Engineer: What surface of the target does this nanobody cover?

Analyst: A mostly helical patch, with some adjoining loop residues, on a helix-turn-helix protein from Actinomycetes. Every structure and binding outcome here comes from computation rather than experiment.

Engineer: The target sequence is MVRQPLTPEQIEAGRRLGVRLRLARAGRDLAEVAHAAGISPETLRKIETGRLPSPGFGTIVCLGEALGVPVQELAATWRGGDLPLEAVS

The starting nanobody is QLQLVESGGGLVQAGGSLRLSCTASGSTLSMGWFRQGPGKEREFVASIVVIDGSTYYADSVKGRFTISRDNAKNTLYLQMNSLKSEDTAVYYCAAVSETSYGGFEIHWGKGTRVTVSS

The predicted pose of the binder on its target:
Amino acid sequence: MVRQPLTPEQIEAGRRLGVRLRLARAGRDLAEVAHAAGISPETLRKIETGRLPSPGFGTIVCLGEALGVPVQELAATWRGGDLPLEAVS
Amino acid sequence: QLQLVESGGGLVQAGGSLRLSCTASGSTLSMGWFRQGPGKEREFVASIVVIDGSTYYADSVKGRFTISRDNAKNTLYLQMNSLKSEDTAVYYCAAVSETSYGGFEIHWGKGTRVTVSS
């Protein structure tokens, strides 16, 4: 499997997503949230810190459910300043 | 080191409104409000991403609460309308900042009490 380099846009999107998820998790334990979302604590840590900037769709759905954040809001966060119509603040 | 100072809490009758403020002493990546009601766990209320202004709300407050931020004053607001007795809680400001290790750290304010009487 060939690993491709991350683009600057992907790096920034991952950081926005990670910040939003870290706030949503708040004081909840990382391992607890990861297990509720069906992923390892290490995977969640990478997502929150931007080290895994494009998590799989299933992971995003499960994190949204575990944290009470609609998947559309997580997608809009990842898109950032390129505002989809439904994601405008 | 990041300091968060909340204000605006108080006693209000059901159906009334309050506006909470939170001023951050430094740069933040995201800010939000959490609350802890009597005998309950702390719960998410609303948040805003600083860079693009995207907002997020708990279902229980959608349509009644509005989060906003004045970037120049580094101040977060929560406009709370149509208040209900179940909104009675200590409201905490929270902020996410970047650590020197490249991770994200959450900071908490001391809280401001909101009491909604019937």

Numbering runs sequentially along each chain, without an antibody scheme, and each step modifies the best design so far, the template. True or false: Y56→N in the binder would boost predicted affinity.

Analyst: False; predicted affinity goes down. An aromatic ring gives way to a small polar amide, but neither the start nor this variant has a reliable placement on the target, so contacts cannot explain the loss.

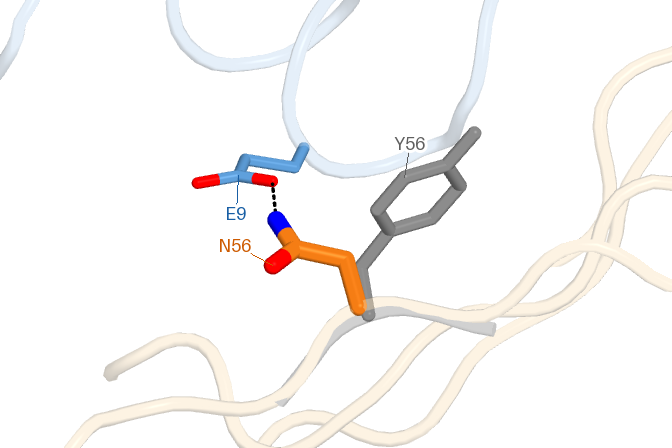
Y56→N near target E9, with the old binder overlaid on the new pose, the old side chain gray, the new one orange and target residues blue. Only one of the repeated predictions is pictured each time, with dashes for its possible hydrogen bonds; the description keeps to bonds found in a majority of the models.

Engineer: Describe the change in predicted affinity from F104→W.

Analyst: Predicted affinity falls. Tryptophan keeps the position aromatic while adding bulk. The binding mode remains uncertain, so I cannot say whether crowding is responsible.

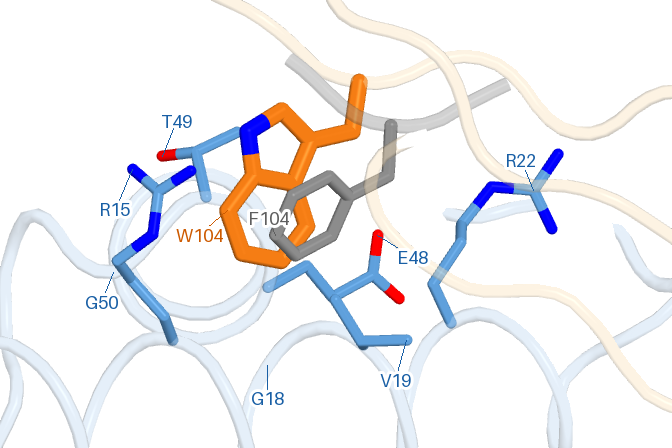
F104→W with target residues including V19, R22 and E48.

Engineer: Is S47→V deleterious to binding?

Analyst: Yes, it is predicted to be. A small hydroxyl side chain becomes branched and nonpolar, with no dependable model of what either touches.

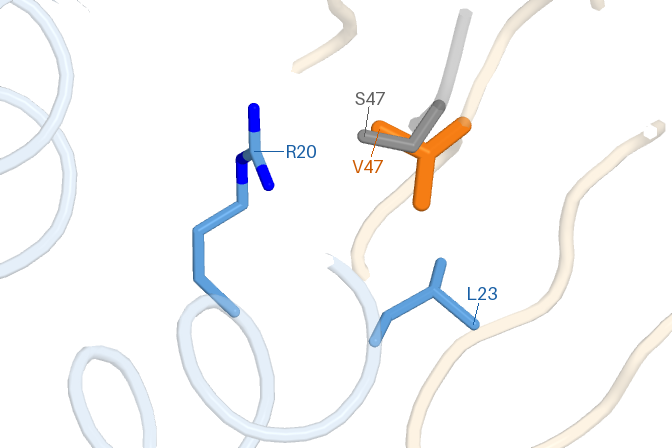
S47→V beside target R20 and L23.

Engineer: Where does E98→Y land relative to the template?

Analyst: Below it in predicted affinity. The binder trades a negative charge for an aromatic ring, and its position on the target stays unresolved.

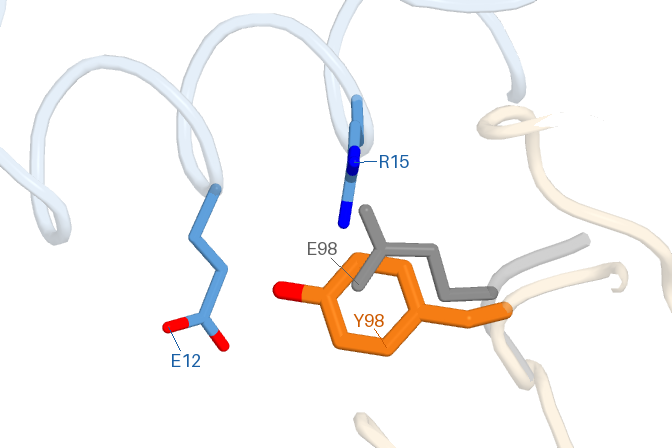
E98→Y near target E12 and R15, with the old binder overlaid.

Engineer: True or false: G32→S would strengthen binding.

Analyst: False; computed affinity goes down. Serine adds a side chain and restricts the backbone more than glycine, but the complex is too uncertain to tell whether either matters.

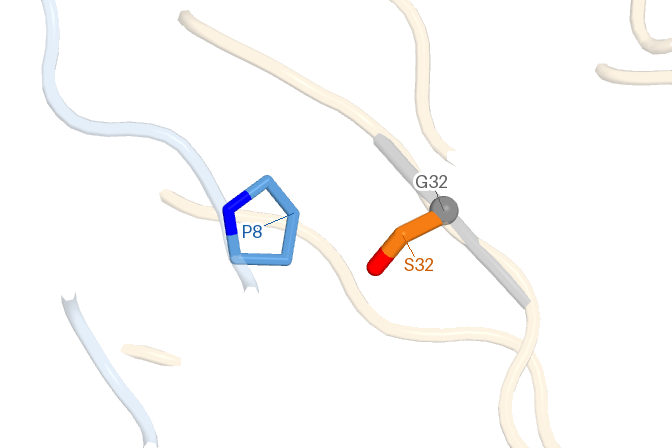
G32→S near target P8, with the old binder overlaid.

Engineer: How does predicted affinity change with E98→P?

Analyst: It falls. Proline removes the charge and constrains the loop. Since tyrosine also loses here, the glutamate may be useful, though no trustworthy contacts support that inference at this stage.

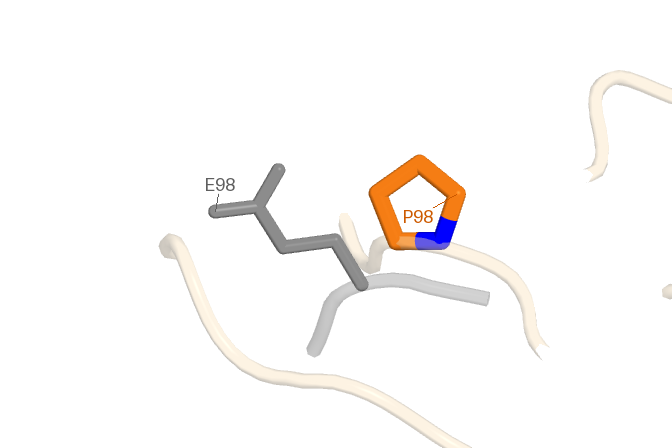
E98→P with the old binder overlaid and no target residue close enough to draw.

Engineer: Does S30→Y harm binding?

Analyst: Yes, in the prediction. Tyrosine carries its hydroxyl on a much larger side chain. Without a settled orientation for the binder, the cause stays open.

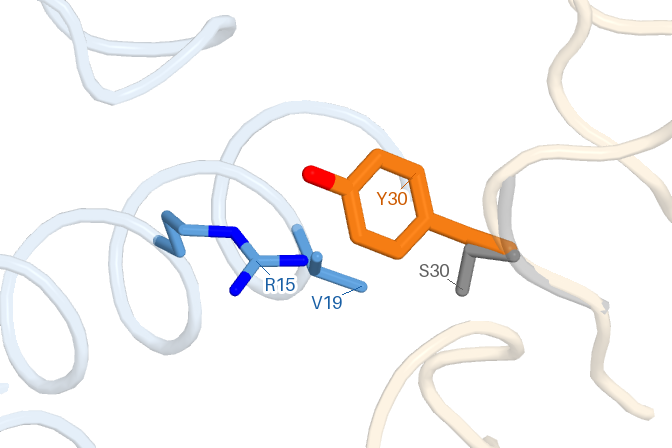
S30→Y near target R15 and V19, with the old binder overlaid.

Engineer: Where does M31→T rank against the template?

Analyst: About on par in predicted affinity. Swapping flexible methionine for shorter, polar threonine leaves the docking unresolved, and M31 stays.

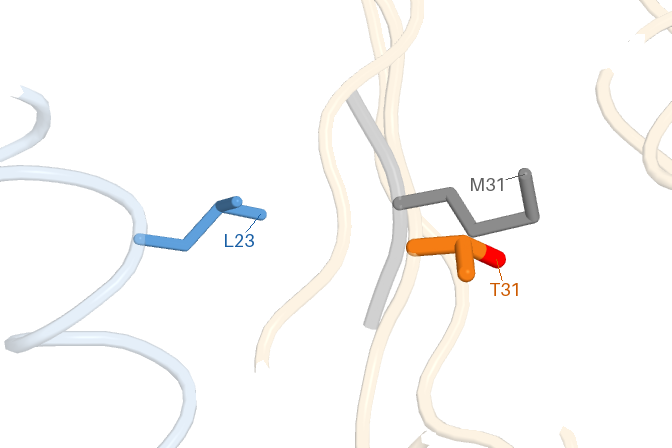
M31→T with target L23.

Engineer: True or false: Y56→K would raise affinity.

Analyst: False; modelled affinity goes down. A flexible, positively charged side chain replaces the ring, and no partner on the target can be reliably assigned to it.

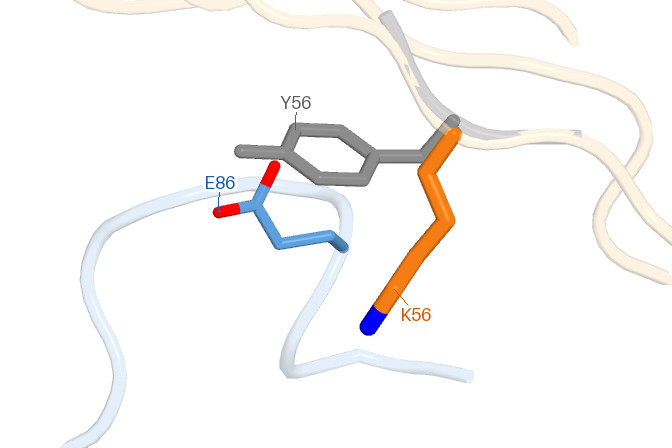
Y56→K near target E86, with the old binder overlaid.

Engineer: Describe what V96→M does to predicted affinity.

Analyst: It falls. Both residues are hydrophobic, but methionine is longer and unbranched. The modelled complex is too doubtful to supply a reason.

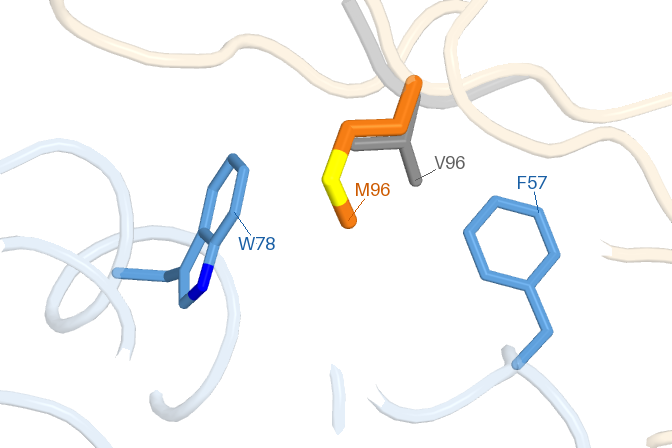
V96→M near target F57 and W78, with the old binder overlaid.

Engineer: Is L29→F/S54→A deleterious?

Analyst: Yes, binding is predicted to weaken. One substitution enlarges a hydrophobic side chain and the other removes a hydroxyl. Their effects cannot be separated, and the placement is still unclear. The starting design remains the template.

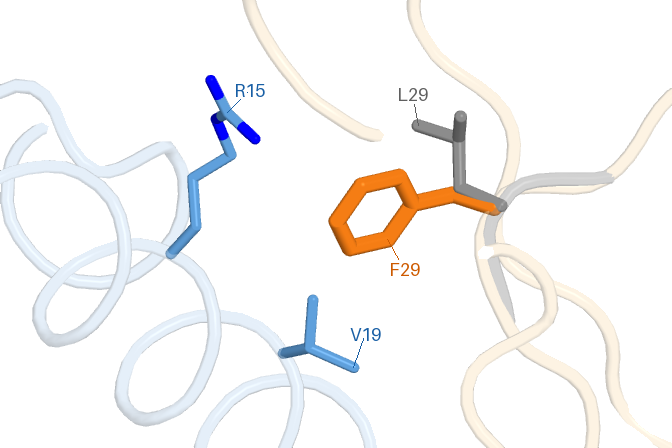
L29→F near target R15 and V19, with the old binder overlaid.

Engineer: Where does F104→L land?

Analyst: Far above the template in predicted affinity. With phenylalanine the binder has no convincing placement, whereas with leucine it takes a defined one. Binder L104 rests against target V19, R22 and E48, with a backbone hydrogen bond to R22.

Arginine and glutamate have hydrocarbon segments beneath their charged tips, so together with valine they can cradle a nonpolar group. Since tryptophan does worse than phenylalanine, I infer that this spot suits a smaller aliphatic side chain better than a ring. L104 is carried forward.

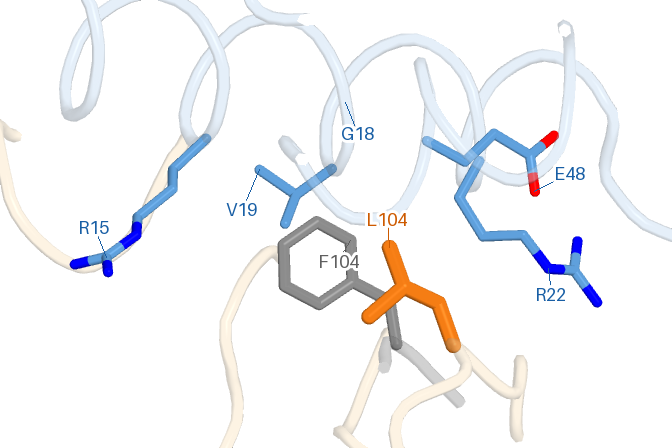
F104→L among target R15, G18, V19, R22 and E48.

Engineer: True or false: S47→D would boost affinity.

Analyst: True; predicted affinity goes up sharply. Serine only grazes target R20 and L23, while aspartate forms a salt bridge with R20 and packs against L23. Charge pairing is the likely benefit, something the earlier valine could not offer, although that was on a different template.

The surrounding interface shifts too. Binder F44 meets target L23, binder S54 gains a backbone hydrogen bond to target R20, and binder Y56 moves from target T77 to V69. Binder S30 and V49 lose touch with target V19. D47 joins the template.

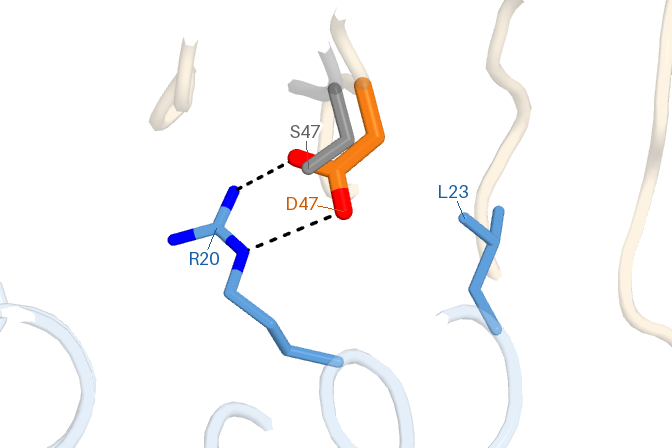
S47→D beside target R20 and L23.

Engineer: Describe the change in predicted affinity from Y56→R.

Analyst: Predicted affinity rises. Tyrosine lies against target V69 and E73. Arginine keeps both contacts, adds a salt bridge with E73 and also packs against target R20. That brings two positive charges close together, a cost the gains apparently outweigh. Binder S30 and V49 also return to target V19, with S30 hydrogen bonding to its backbone.

Lysine loses at this position on the starting design, so positive charge alone is no guarantee. The benefit may depend on arginine's reach and shape, or on an interface already organized by L104 and D47. R56 is kept.

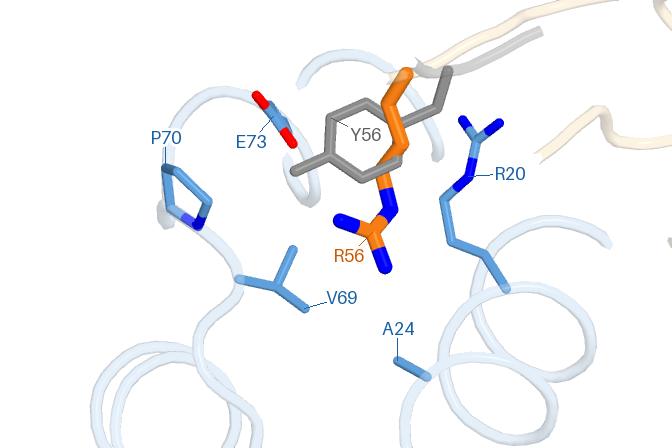
Y56→R with target R20, A24, V69, P70 and E73.

Engineer: Is R56→Y/V96→L deleterious to binding?

Analyst: Yes, severely so in the prediction. The restored tyrosine touches target R20, V69, P70 and E73 but cannot make the salt bridge. Leucine at 96 keeps valine's contacts with target R22 and L23 and adds V19. Elsewhere, binder E98 gains a salt bridge with target R15, but the hydrogen bonds from binder S30 and L104 disappear, as does the contact between binder V49 and target R20.

The previous step suggests that giving up R56 explains part of the drop. The larger leucine may add to it by displacing its neighbors, but it is not tried alone. The template keeps R56 and V96.

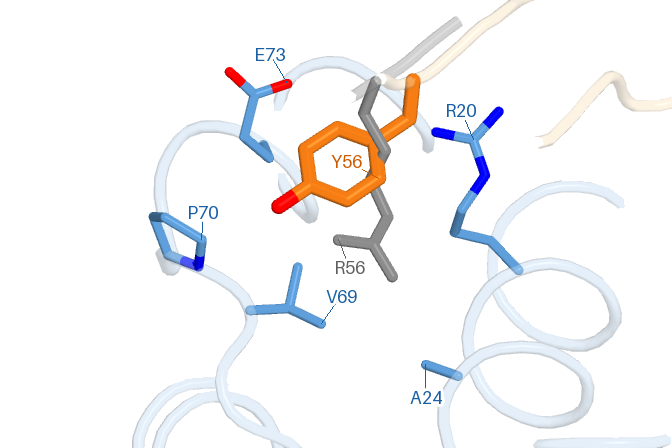
R56→Y with target R20, A24, V69, P70 and E73.

Engineer: Where does V49→L/G103→D land relative to the template?

Analyst: Above it in predicted affinity. Valine at 49 touches target R16, V19 and R20, and leucine retains only the two arginines. Glycine at 103 just brushes target T49, whereas aspartate forms a salt bridge with target R45. Binder E98 also pairs with target R15, while binder S30 loses its packing and hydrogen bond with target V19.

Matching two more arginines with acidic partners plausibly helps, but neither substitution can take the credit alone. Both enter the template.

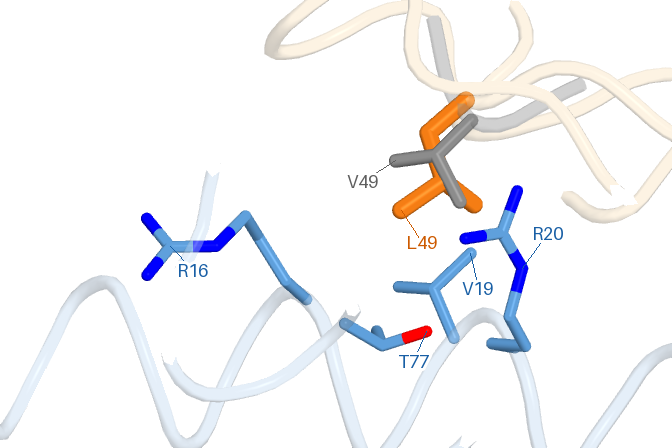
V49→L with target R16, V19, R20 and T77.

Engineer: True or false: L49→E would boost affinity.

Analyst: False; predicted affinity goes down steeply. Leucine lies against target R16 and R20. Glutamate instead touches target V19 and hydrogen bonds to the backbone of R20, making no salt bridge with either arginine. Binder F44 loses its packing on target L23, binder D52 its packing on R16, and binder S54 its backbone hydrogen bond to R20.

Nearby arginines do not automatically call for an acid. This position seems to supply nonpolar packing, and another negative charge may be awkward with binder D47 and D52 already present. L49 stays.

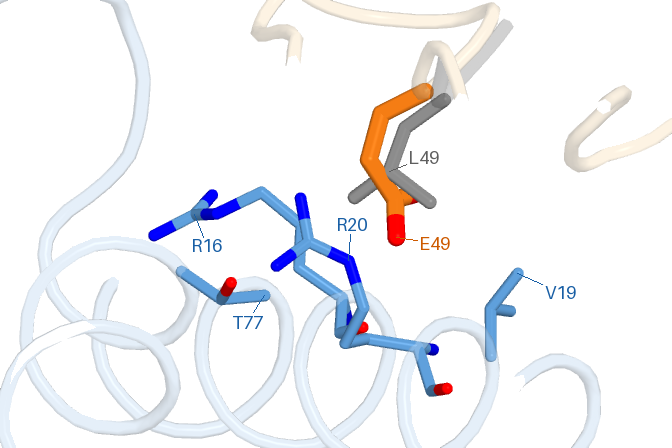
L49→E with target R16, V19, R20 and T77.

Engineer: What happens to predicted affinity with I106→E?

Analyst: It holds roughly steady. Isoleucine contacts target R22, L23 and A26. Glutamate keeps R22 and A26, adding a salt bridge with R22 and a hydrogen bond to the backbone of target G27. However, target L23 loses contact with both this residue and binder F44. The polar gains may simply balance the lost packing and the cost of drawing a charge out of water. The template retains I106.

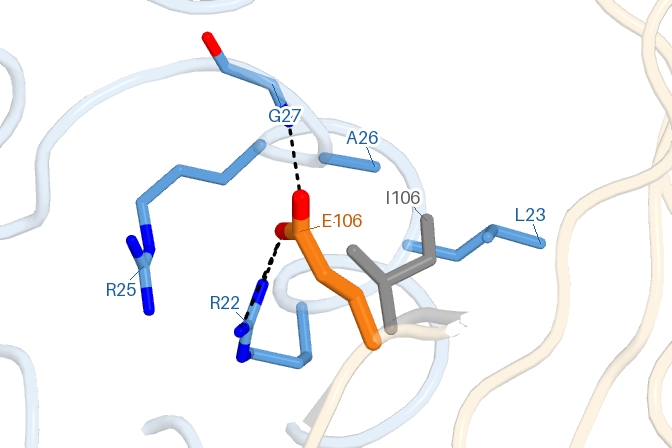
I106→E with target R22, L23, R25, A26 and G27.

Engineer: Which design is best overall?

Analyst: The one carrying S47→D/V49→L/Y56→R/G103→D/F104→L. Its predicted binding is far better than the start's, and its interface is modelled with confidence.

Its sequence is QLQLVESGGGLVQAGGSLRLSCTASGSTLSMGWFRQGPGKEREFVADILVIDGSTRYADSVKGRFTISRDNAKNTLYLQMNSLKSEDTAVYYCAAVSETSYGDLEIHWGKGTRVTVSS

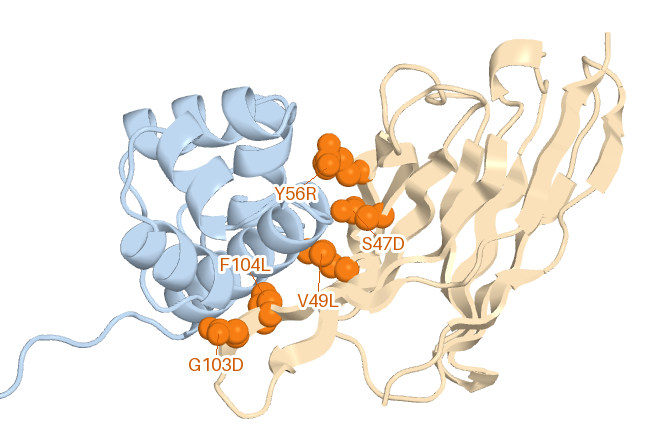
The final complex, with the target pale blue, the binder pale orange and side chains that differ from the start as orange spheres.

Engineer: What does this target want from a binder?

Analyst: The predictions favor nonpolar packing combined with well-placed charges. The clearest single gains come from binder leucine 104, against target V19, R22 and E48, and binder aspartate 47, paired with target R20. With those present, arginine at binder 56 suits target E73. Leucine at 49 and aspartate at 103 are favored as a pair, the first lying against target R16 and R20 and the second reaching R45.

In the final model, binder L29, F34, F44, V96, I106 and W108 cover the nonpolar patch formed by target V19, L23 and A26. Binder D52, E98 and K62 add salt bridges to target R16, R15 and E73, respectively. Several of these positions are never varied, so their importance is inferred from contacts alone.

The predictions argue against aromatic rings at binder 104, glutamate at 49 and a return to tyrosine at 56, and more tentatively against larger side chains at 96. Glutamate at 106 is tolerated without a clear gain. Overall, they favor adding a charge where it can reach a partner while the hydrophobic packing around target L23 stays intact.